Researcher: The target is a DUF2624 family protein from Bacillaceae, and the sequence may be only one domain of it. Its binding site poses a two-sided problem. Most of it is oily helix surface, rich in leucine, isoleucine and valine, which rewards close packing and punishes stranded charge. Scattered through it are polar groups, including a lysine, a histidine and a tyrosine, that want partners of their own.
Target sequence: MNAIMQQLINQKVNSLTPQDLLDLASQHQIQLNQQQAEKVVSIIKSEKIDVANQDQIHHVLNRLQNEIDEHVSNVINQLLQQFSHYLS
The starting binder has 91 residues, with three helices that meet the target.
Starting binder: SEEERREVEEFLRKAKKYLIREAEKEMGPESQAIFLAYMMMIDAIDEFFEKAEGVSLEEFFELIDDFLGRVIFYLILLPFAKKYEREKRNN

In silico complex, binder last:
Amino acid sequence: MNAIMQQLINQKVNSLTPQDLLDLASQHQIQLNQQQAEKVVSIIKSEKIDVANQDQIHHVLNRLQNEIDEHVSNVINQLLQQFSHYLS
Amino acid sequence: SEEERREVEEFLRKAKKYLIREAEKEMGPESQAIFLAYMMMIDAIDEFFEKAEGVSLEEFFELIDDFLGRVIFYLILLPFAKKYEREKRNN
């Protein structure tokens, strides 16, 4: 990974807010609630993320998978419905 | 700088090749949500290159900022897609 991309990604991910996630979900017509957005950001910001650190990234992704349990199926089902053309 | 622009473009071309290979691993009916997440990232890269054609250096890095927000959102969805597919198999 080159240095400029590492810097840009790190800056973006470490500055993410719950409102940013809600805005992005709305742009994709996904119903994401405030509690879900806050928990996602809390997990991401529990560590200062460096995307070159693969062990850290895997740890954060595992926490997201395991700690955000409710409504996951609703989010994914909405994506599958809206973007079914990618599946053909 | 123009050198930084070229480095970013090269990274994104390599990233697209990587994402295509990862998406190919998930083409079965048991991983549709995971495949979708990868395809959305690939589509974002394609859209970025279309929008970035002929733009100024300033516009290029503004487009990168927007692009990164989208891709980070899709990366956050990936563990959700993995959990969804796992739970679907376990009933």

Modeller: In the starting model, binder helix 1 reaches the target's Asn2, Ile4 and Met5. Helix 2 covers Leu79, Leu80, Phe83 and Tyr86, and helix 3 runs along a long oily stretch from Leu8 to Ile76. The structures are all modelled, so each effect on binding is a prediction drawn from them, not a measurement. Each change is made to the working design, meaning the best version so far.

Researcher: Start on helix 1, where the binder's Glu7 makes a hydrogen bond to the target's Asn2 through its backbone. Does binding rise after Glu7Gln?

Modeller: No, it is predicted to stay flat, so the working design keeps Glu7. Gln7 makes the same backbone hydrogen bond. The side chain's charge probably matters little here, since the backbone makes the contact.

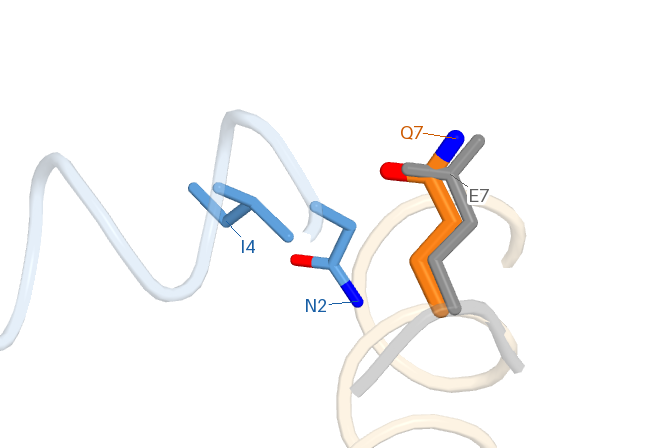
Close-up of Glu7Gln, with the old side chain in gray, the new one in orange and the target's Asn2 and Ile4 in blue. Each close-up shows one of several predicted models, with close polar atoms joined by dashes; the discussion ignores those that don't recur across predictions.

Researcher: Now helix 3. The binder's Phe73 packs against the target's Leu24, Ala25, His28 and Ile30. Imagine a version that differs from the working design only by Phe73Thr. How would its affinity compare?

Modeller: Far lower, by prediction, so Phe73 stays. The model gives no reliable placement for this variant, so its new contacts are unknown. A likely reason is that threonine is too small and too polar to replace an aromatic ring among oily residues.

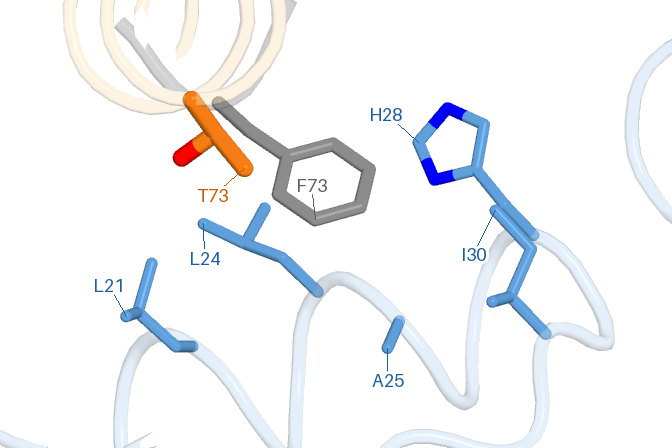
Close-up of Phe73Thr, the variant laid onto the earlier design's pose, with the target's Leu21, Leu24, Ala25, His28 and Ile30.

Researcher: On helix 2, the binder's Leu36 packs on the target's Leu79, Leu80, Phe83 and Tyr86. Does Leu36Ile make this a weaker binder?

Modeller: Not weaker; stronger, in the prediction. Ile36 joins the working design. It keeps all four contacts and adds the target's Leu87, while some helix 3 contacts shift. The side chain is still oily and the same size, so the gain probably comes from a better fit of its branched shape.

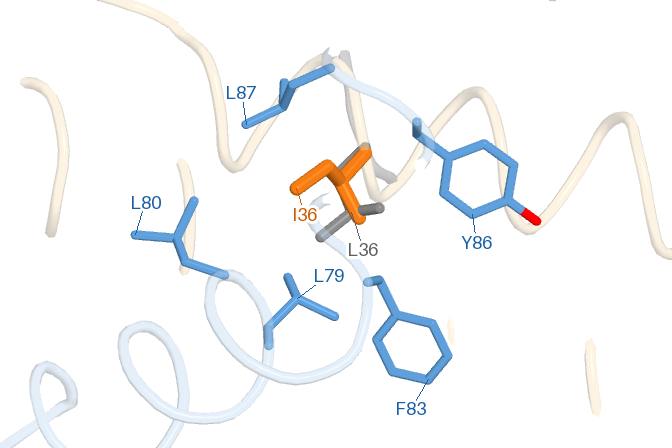
Close-up of Leu36Ile, with the target's Leu79, Leu80, Phe83, Tyr86 and Leu87.

Researcher: The binder's Asp65, on helix 3, forms a salt bridge with the target's Lys12. Would Asp65Tyr improve, impair or maintain binding?

Modeller: It likely impairs it, and the predicted drop is large. Asp65 stays. No trustworthy pose comes back, so what Tyr65 touches is unknown. The plainest inference is that tyrosine has no negative charge to pair with Lys12.

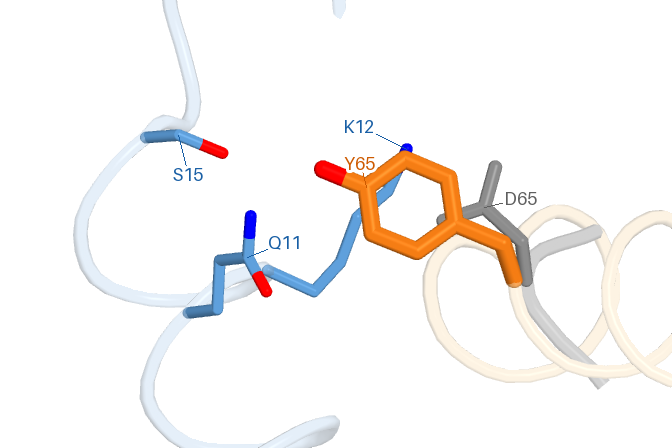
Close-up of Asp65Tyr, with the target's Gln11, Lys12 and Ser15.

Researcher: Back to helix 2, where Ile36 now packs on the target's Leu79, Leu80, Phe83, Tyr86 and Leu87. Does binding rise after Ile36Met?

Modeller: No, it is predicted to fall, and Ile36 is kept. Met36 still packs on Leu79, Leu80 and Phe83 but loses Tyr86 and Leu87. Methionine is oily too, so the likely problem is its long, flexible shape.

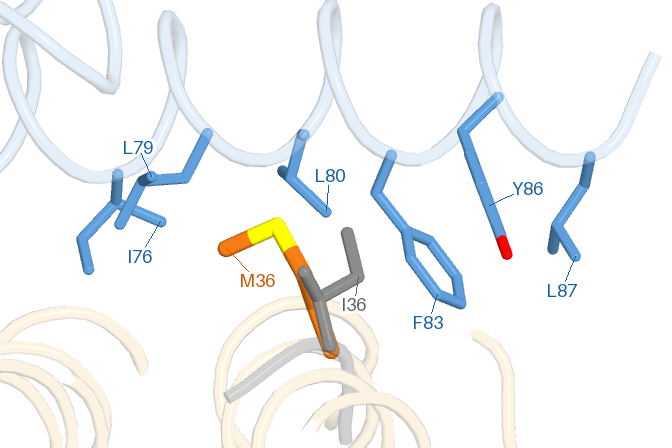
Close-up of Ile36Met, with the target's Ile76, Leu79, Leu80, Phe83, Tyr86 and Leu87.

Researcher: The binder's Ala81, on helix 3, only grazes the target's Ile76. Picture the working design with Ala81Leu as its sole difference. Is its affinity higher or lower?

Modeller: Lower, according to the prediction, so Ala81 remains. Leu81 does gain packing on the target's Ile76 and Leu79. Meanwhile, three helix 2 residues, Ala33, Ile36 and Met40, each lose a contact. The added bulk may be disturbing the fit next door.

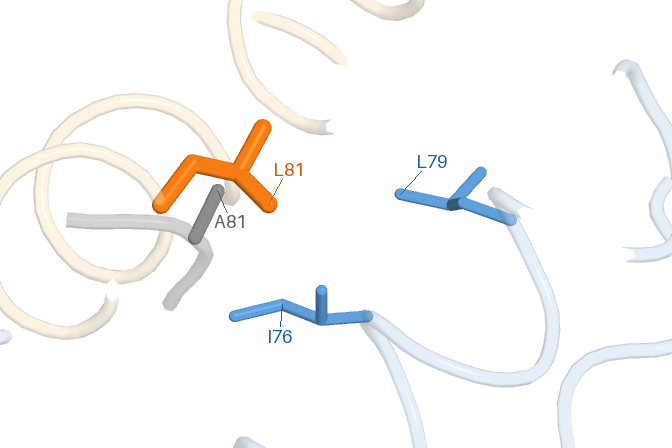
Close-up of Ala81Leu, with the target's Ile76 and Leu79.

Researcher: The binder's Ile64, also on helix 3, sits at the margin, just within reach of the target's Leu8. I wonder whether Ile64Val makes a weaker binder.

Modeller: Not weaker, just equivalent, as far as the models can tell. The working design keeps Ile64. Val64 has the same marginal contact with Leu8. Trimming a little oily bulk probably costs little where so little is buried against the target.

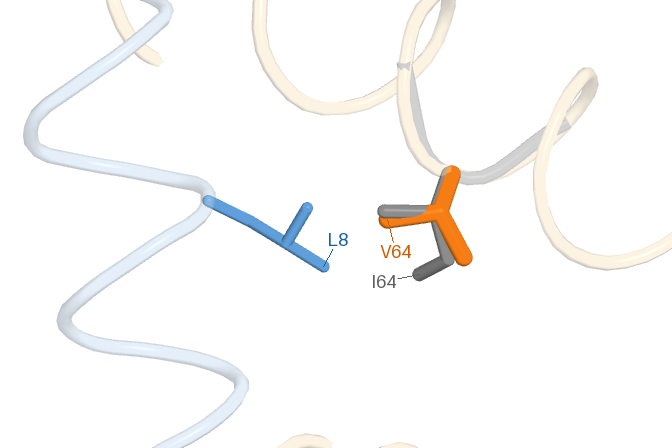
Close-up of Ile64Val, with the target's Leu8.

Researcher: Return to Asp65 and its salt bridge with the target's Lys12. This time the change is Asp65Ser, small and polar. Improved, impaired or maintained?

Modeller: Likely impaired, again with a large predicted loss, so Asp65 stays. Ser65 hardly meets Lys12, and the salt bridge is gone. Serine is small and tyrosine is large, yet both fail here. What they share is the missing negative charge, which is the likeliest reason.

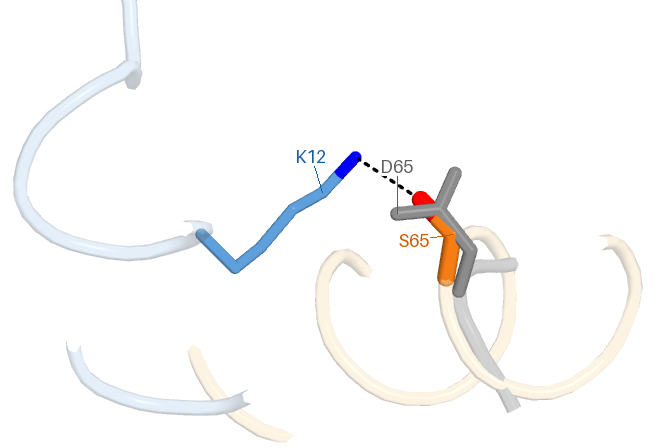
Close-up of Asp65Ser, with the target's Lys12.

Researcher: Near the start of helix 3, the binder's Phe61 packs on the target's Leu8. Does Phe61Leu raise binding?

Modeller: No, the prediction is a fall, and Phe61 is retained. Leu61 makes no lasting contact with the target, and the binder's Ile76 also loses the target's Leu21. Leucine is still oily, but it is probably too small to cover Leu8 as the aromatic ring does.

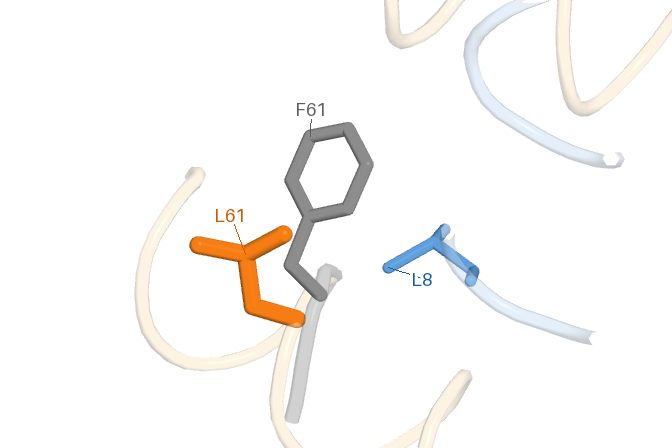
Close-up of Phe61Leu, with the target's Leu8.

Researcher: The binder's Ala33, on helix 2, packs on the target's Leu80. Suppose the only difference from the working design is Ala33Trp. How does the affinity compare?

Modeller: Lower, in the prediction, so Ala33 stays. Trp33 touches more of the target, packing on Ile76, Leu79 and Leu80. But Ile36 loses Leu79 and Tyr86, and Met40 loses Tyr86. As with Ala81Leu, the extra bulk may be upsetting its neighbors.

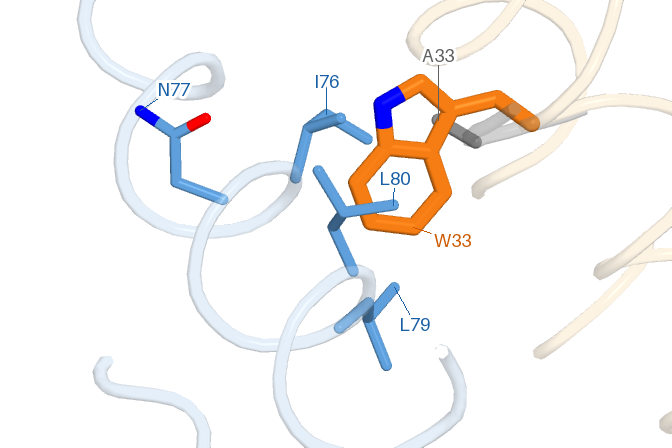
Close-up of Ala33Trp, with the target's Ile76, Asn77, Leu79 and Leu80.

Researcher: The binder's Leu77, on helix 3, has only light contact with the target's Ile30, Val75, Ile76 and Leu79. Would Leu77Ala make the binder weaker?

Modeller: Yes, and much weaker by prediction, so Leu77 is kept. Ala77 retains only slight contact with Ile76 and Leu79. On helix 2, Phe35 loses Tyr86, and Ile36 loses both Leu79 and Tyr86. Removing so much oily volume probably leaves a gap that neighboring residues feel.

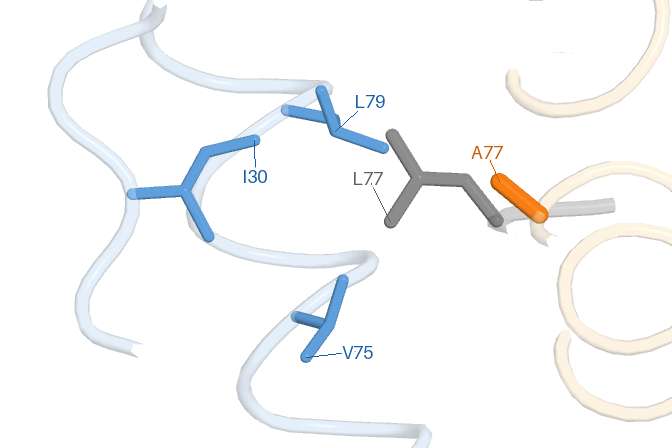
Close-up of Leu77Ala, with the target's Ile30, Val75 and Leu79.

Researcher: Then try a side chain of similar bulk at the same place, Leu77Met. What is the estimate?

Modeller: It likely impairs binding, though less drastically than alanine does. Leu77 remains. Met77 packs on the target's Val75, and the binder's Lys83 gains a salt bridge with Asp69. Against that, Ile76 loses Leu21 and Phe80 loses Val72. These mixed contacts don't settle why the variant is worse.

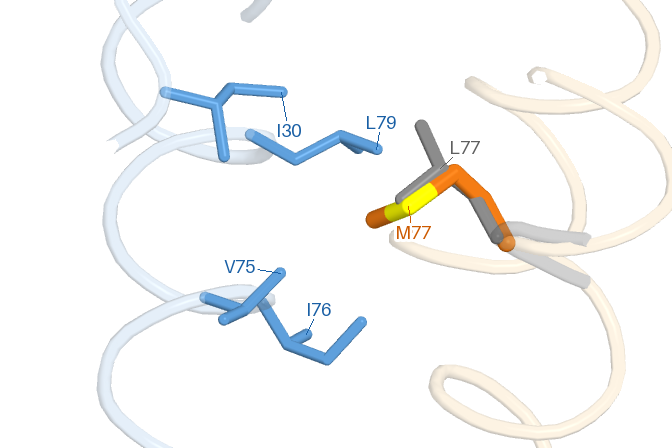
Close-up of Leu77Met, with the target's Ile30, Val75, Ile76 and Leu79.

Researcher: Next door, the binder's Ile76 packs on the target's Leu21, Val40 and Ile44. Does binding rise after Ile76Arg?

Modeller: No, it is predicted to fall steeply, and Ile76 stays. The variant has no dependable pose, so its contacts can't be read. Arginine's positive charge is probably a poor match for three oily partners.

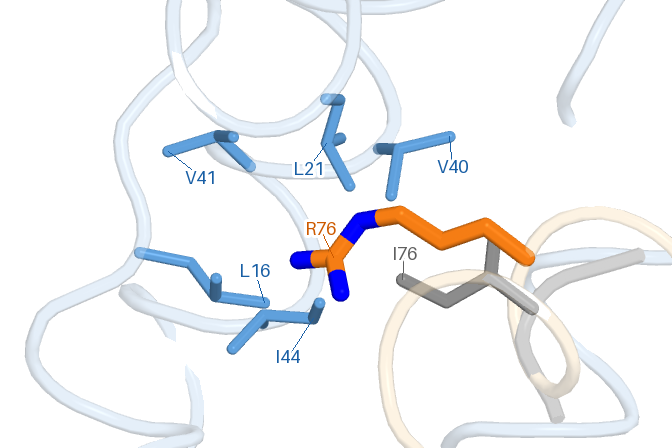
Close-up of Ile76Arg, the variant laid onto the earlier design's pose, with the target's Leu16, Leu21, Val40, Val41 and Ile44.

Researcher: On helix 2, the binder's Met40 packs on the target's Leu79, Phe83 and Tyr86. Consider a version changed only by Met40Lys. Higher or lower affinity?

Modeller: Lower, by prediction, so Met40 stays for now. Lys40 still reaches Phe83 and Tyr86 but loses Leu79, and several helix 3 contacts slip as well. A charged side chain is likely a poor substitute for an oily one here.

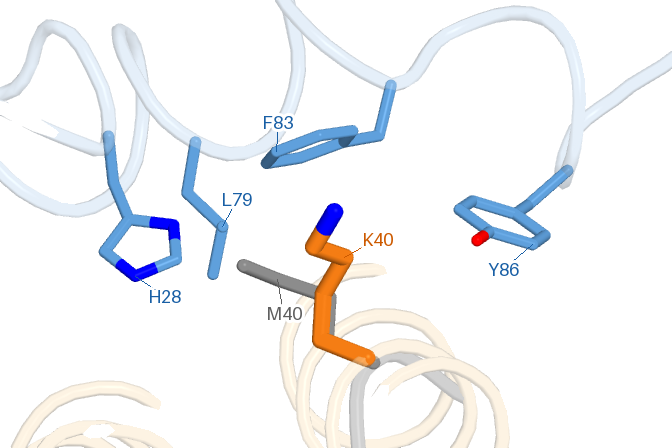
Close-up of Met40Lys, with the target's His28, Leu79, Phe83 and Tyr86.

Researcher: And an oily replacement, Met40Leu? Does that weaken the binder?

Modeller: Not weaker; the prediction is stronger, and Leu40 enters the working design. Leu40 packs on Phe83 and Tyr86 but, like the lysine, loses Leu79. The binder's Ile76 also lets go of Leu21. Leucine keeps the position oily, but the contact changes alone don't explain the gain.

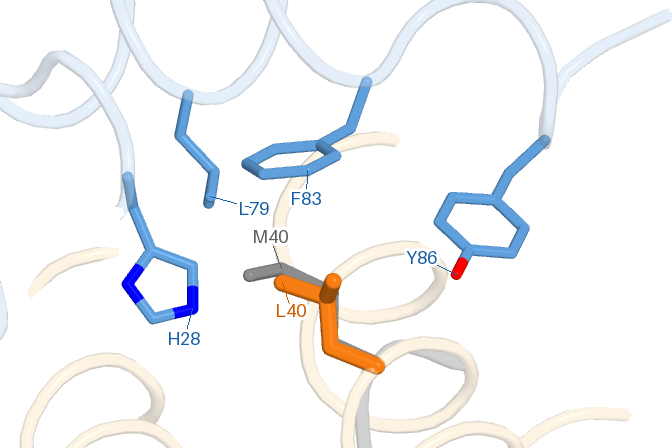
Close-up of Met40Leu, with the target's His28, Leu79, Phe83 and Tyr86.

Researcher: Toward the end of helix 3, the binder's Lys82 brushes the target's Gln65. Estimate the effect of Lys82Met.

Modeller: It likely maintains binding, so the working design keeps Lys82. Met82 has the same slight contact with Gln65, while hydrogen bonds to Gln65 appear from the neighboring Pro79 and Lys83. Position 82 is probably too peripheral for its charge to count for much.

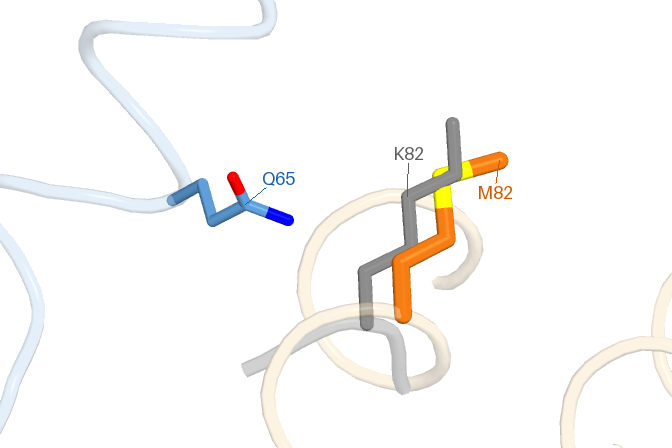
Close-up of Lys82Met, with the target's Gln65.

Researcher: Glu7 on helix 1 again, with its backbone hydrogen bond to the target's Asn2. Does Glu7Ser raise binding?

Modeller: No, it is expected to stay level, and Glu7 remains. Ser7 keeps the backbone bond and adds a second hydrogen bond to Asn2. The extra bond brings no predicted gain, perhaps because the backbone already does the main work.

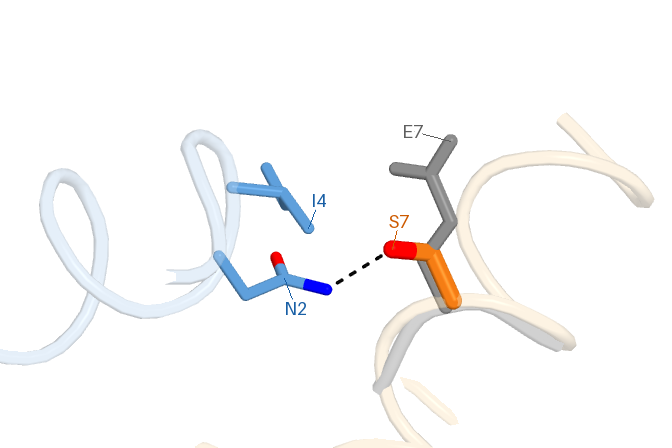
Close-up of Glu7Ser, with the target's Asn2 and Ile4.

Researcher: The binder's Pro79, on helix 3, packs on the target's Leu61, Leu64 and Gln65. If Pro79Phe were the only difference, how would affinity compare?

Modeller: Roughly unchanged, in the prediction, so Pro79 is kept. Phe79 holds Leu64 and Gln65 but gives up Leu61. Elsewhere, Ile76 regains Leu21, while Tyr84 loses its hydrogen bond to Asn77. The gains and losses may simply offset each other.

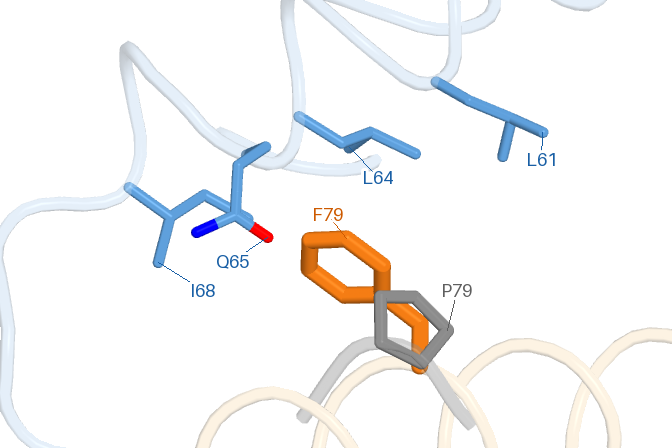
Close-up of Pro79Phe, with the target's Leu61, Leu64, Gln65 and Ile68.

Researcher: The binder's Glu26, on helix 1, has no steady contact with the target. Would Glu26His weaken the binder?

Modeller: Not weaker; stronger, the models predict, and His26 is carried forward. Yet His26 has no steady target contact either, and no other contact changes. The interface offers no explanation, so the reason stays open.

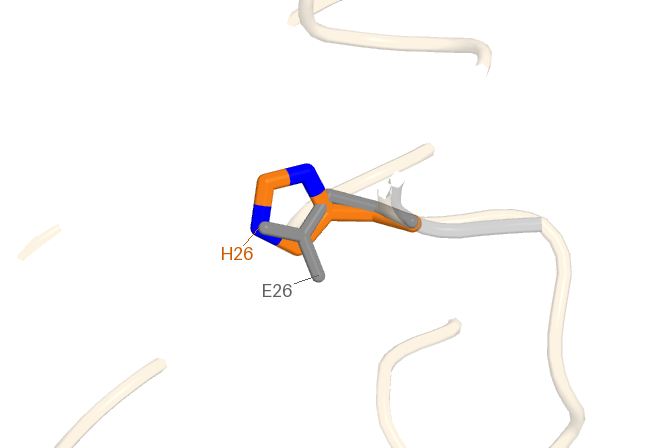
Close-up of Glu26His, with no target residue close enough to be drawn.

Researcher: Which design stands as the overall best?

Modeller: The one carrying Leu36Ile, Met40Leu and Glu26His. It is predicted to bind far better than the starting binder, and its modelled interface is confident.
Final design: SEEERREVEEFLRKAKKYLIREAEKHMGPESQAIFIAYMLMIDAIDEFFEKAEGVSLEEFFELIDDFLGRVIFYLILLPFAKKYEREKRNN

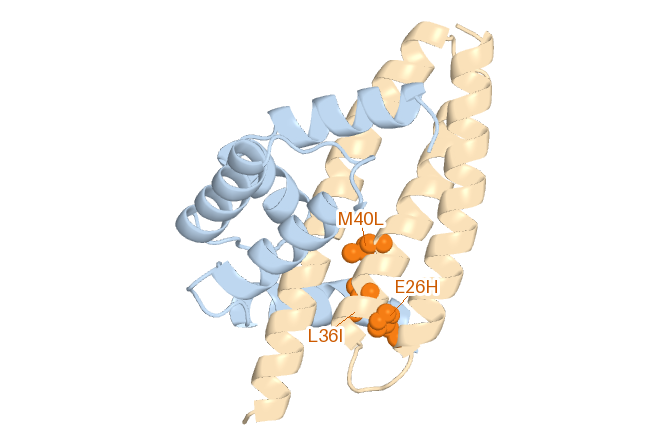
The whole final complex, with the target in pale blue, the binder in pale orange and the side chains that differ from the start as orange spheres.

Researcher: So what does this target want from a binder?

Modeller: The predictions favor an oily helix 3 with one well-placed negative charge. Phe73 and Phe61 do best as aromatic rings over the target's Leu24 region and Leu8, at least against the smaller residues tried. Ile76 should stay oily, and Leu77 does better as leucine than as alanine or methionine. Asp65 should keep its negative charge opposite Lys12, since both uncharged replacements are predicted to cost a great deal.

Researcher: And helix 2?

Modeller: There, the predictions favor isoleucine at 36 over leucine or methionine, and leucine at 40 over methionine or lysine. Ala33, like Ala81 on helix 3, is best left small: the larger side chains tried there gain contacts of their own but are still predicted to bind worse. More contact is not automatically better.

Researcher: Where is there freedom, and what should be avoided?

Modeller: Positions 7, 64, 79 and 82 tolerate the changes tried, so they are reasonable places to adjust other properties. Avoid a positive charge at 40 or 76, a small polar residue at 73, and the loss of the negative charge at 65. Histidine at 26 is favored too, but without a contact to explain it, that is a lead to test rather than a rule.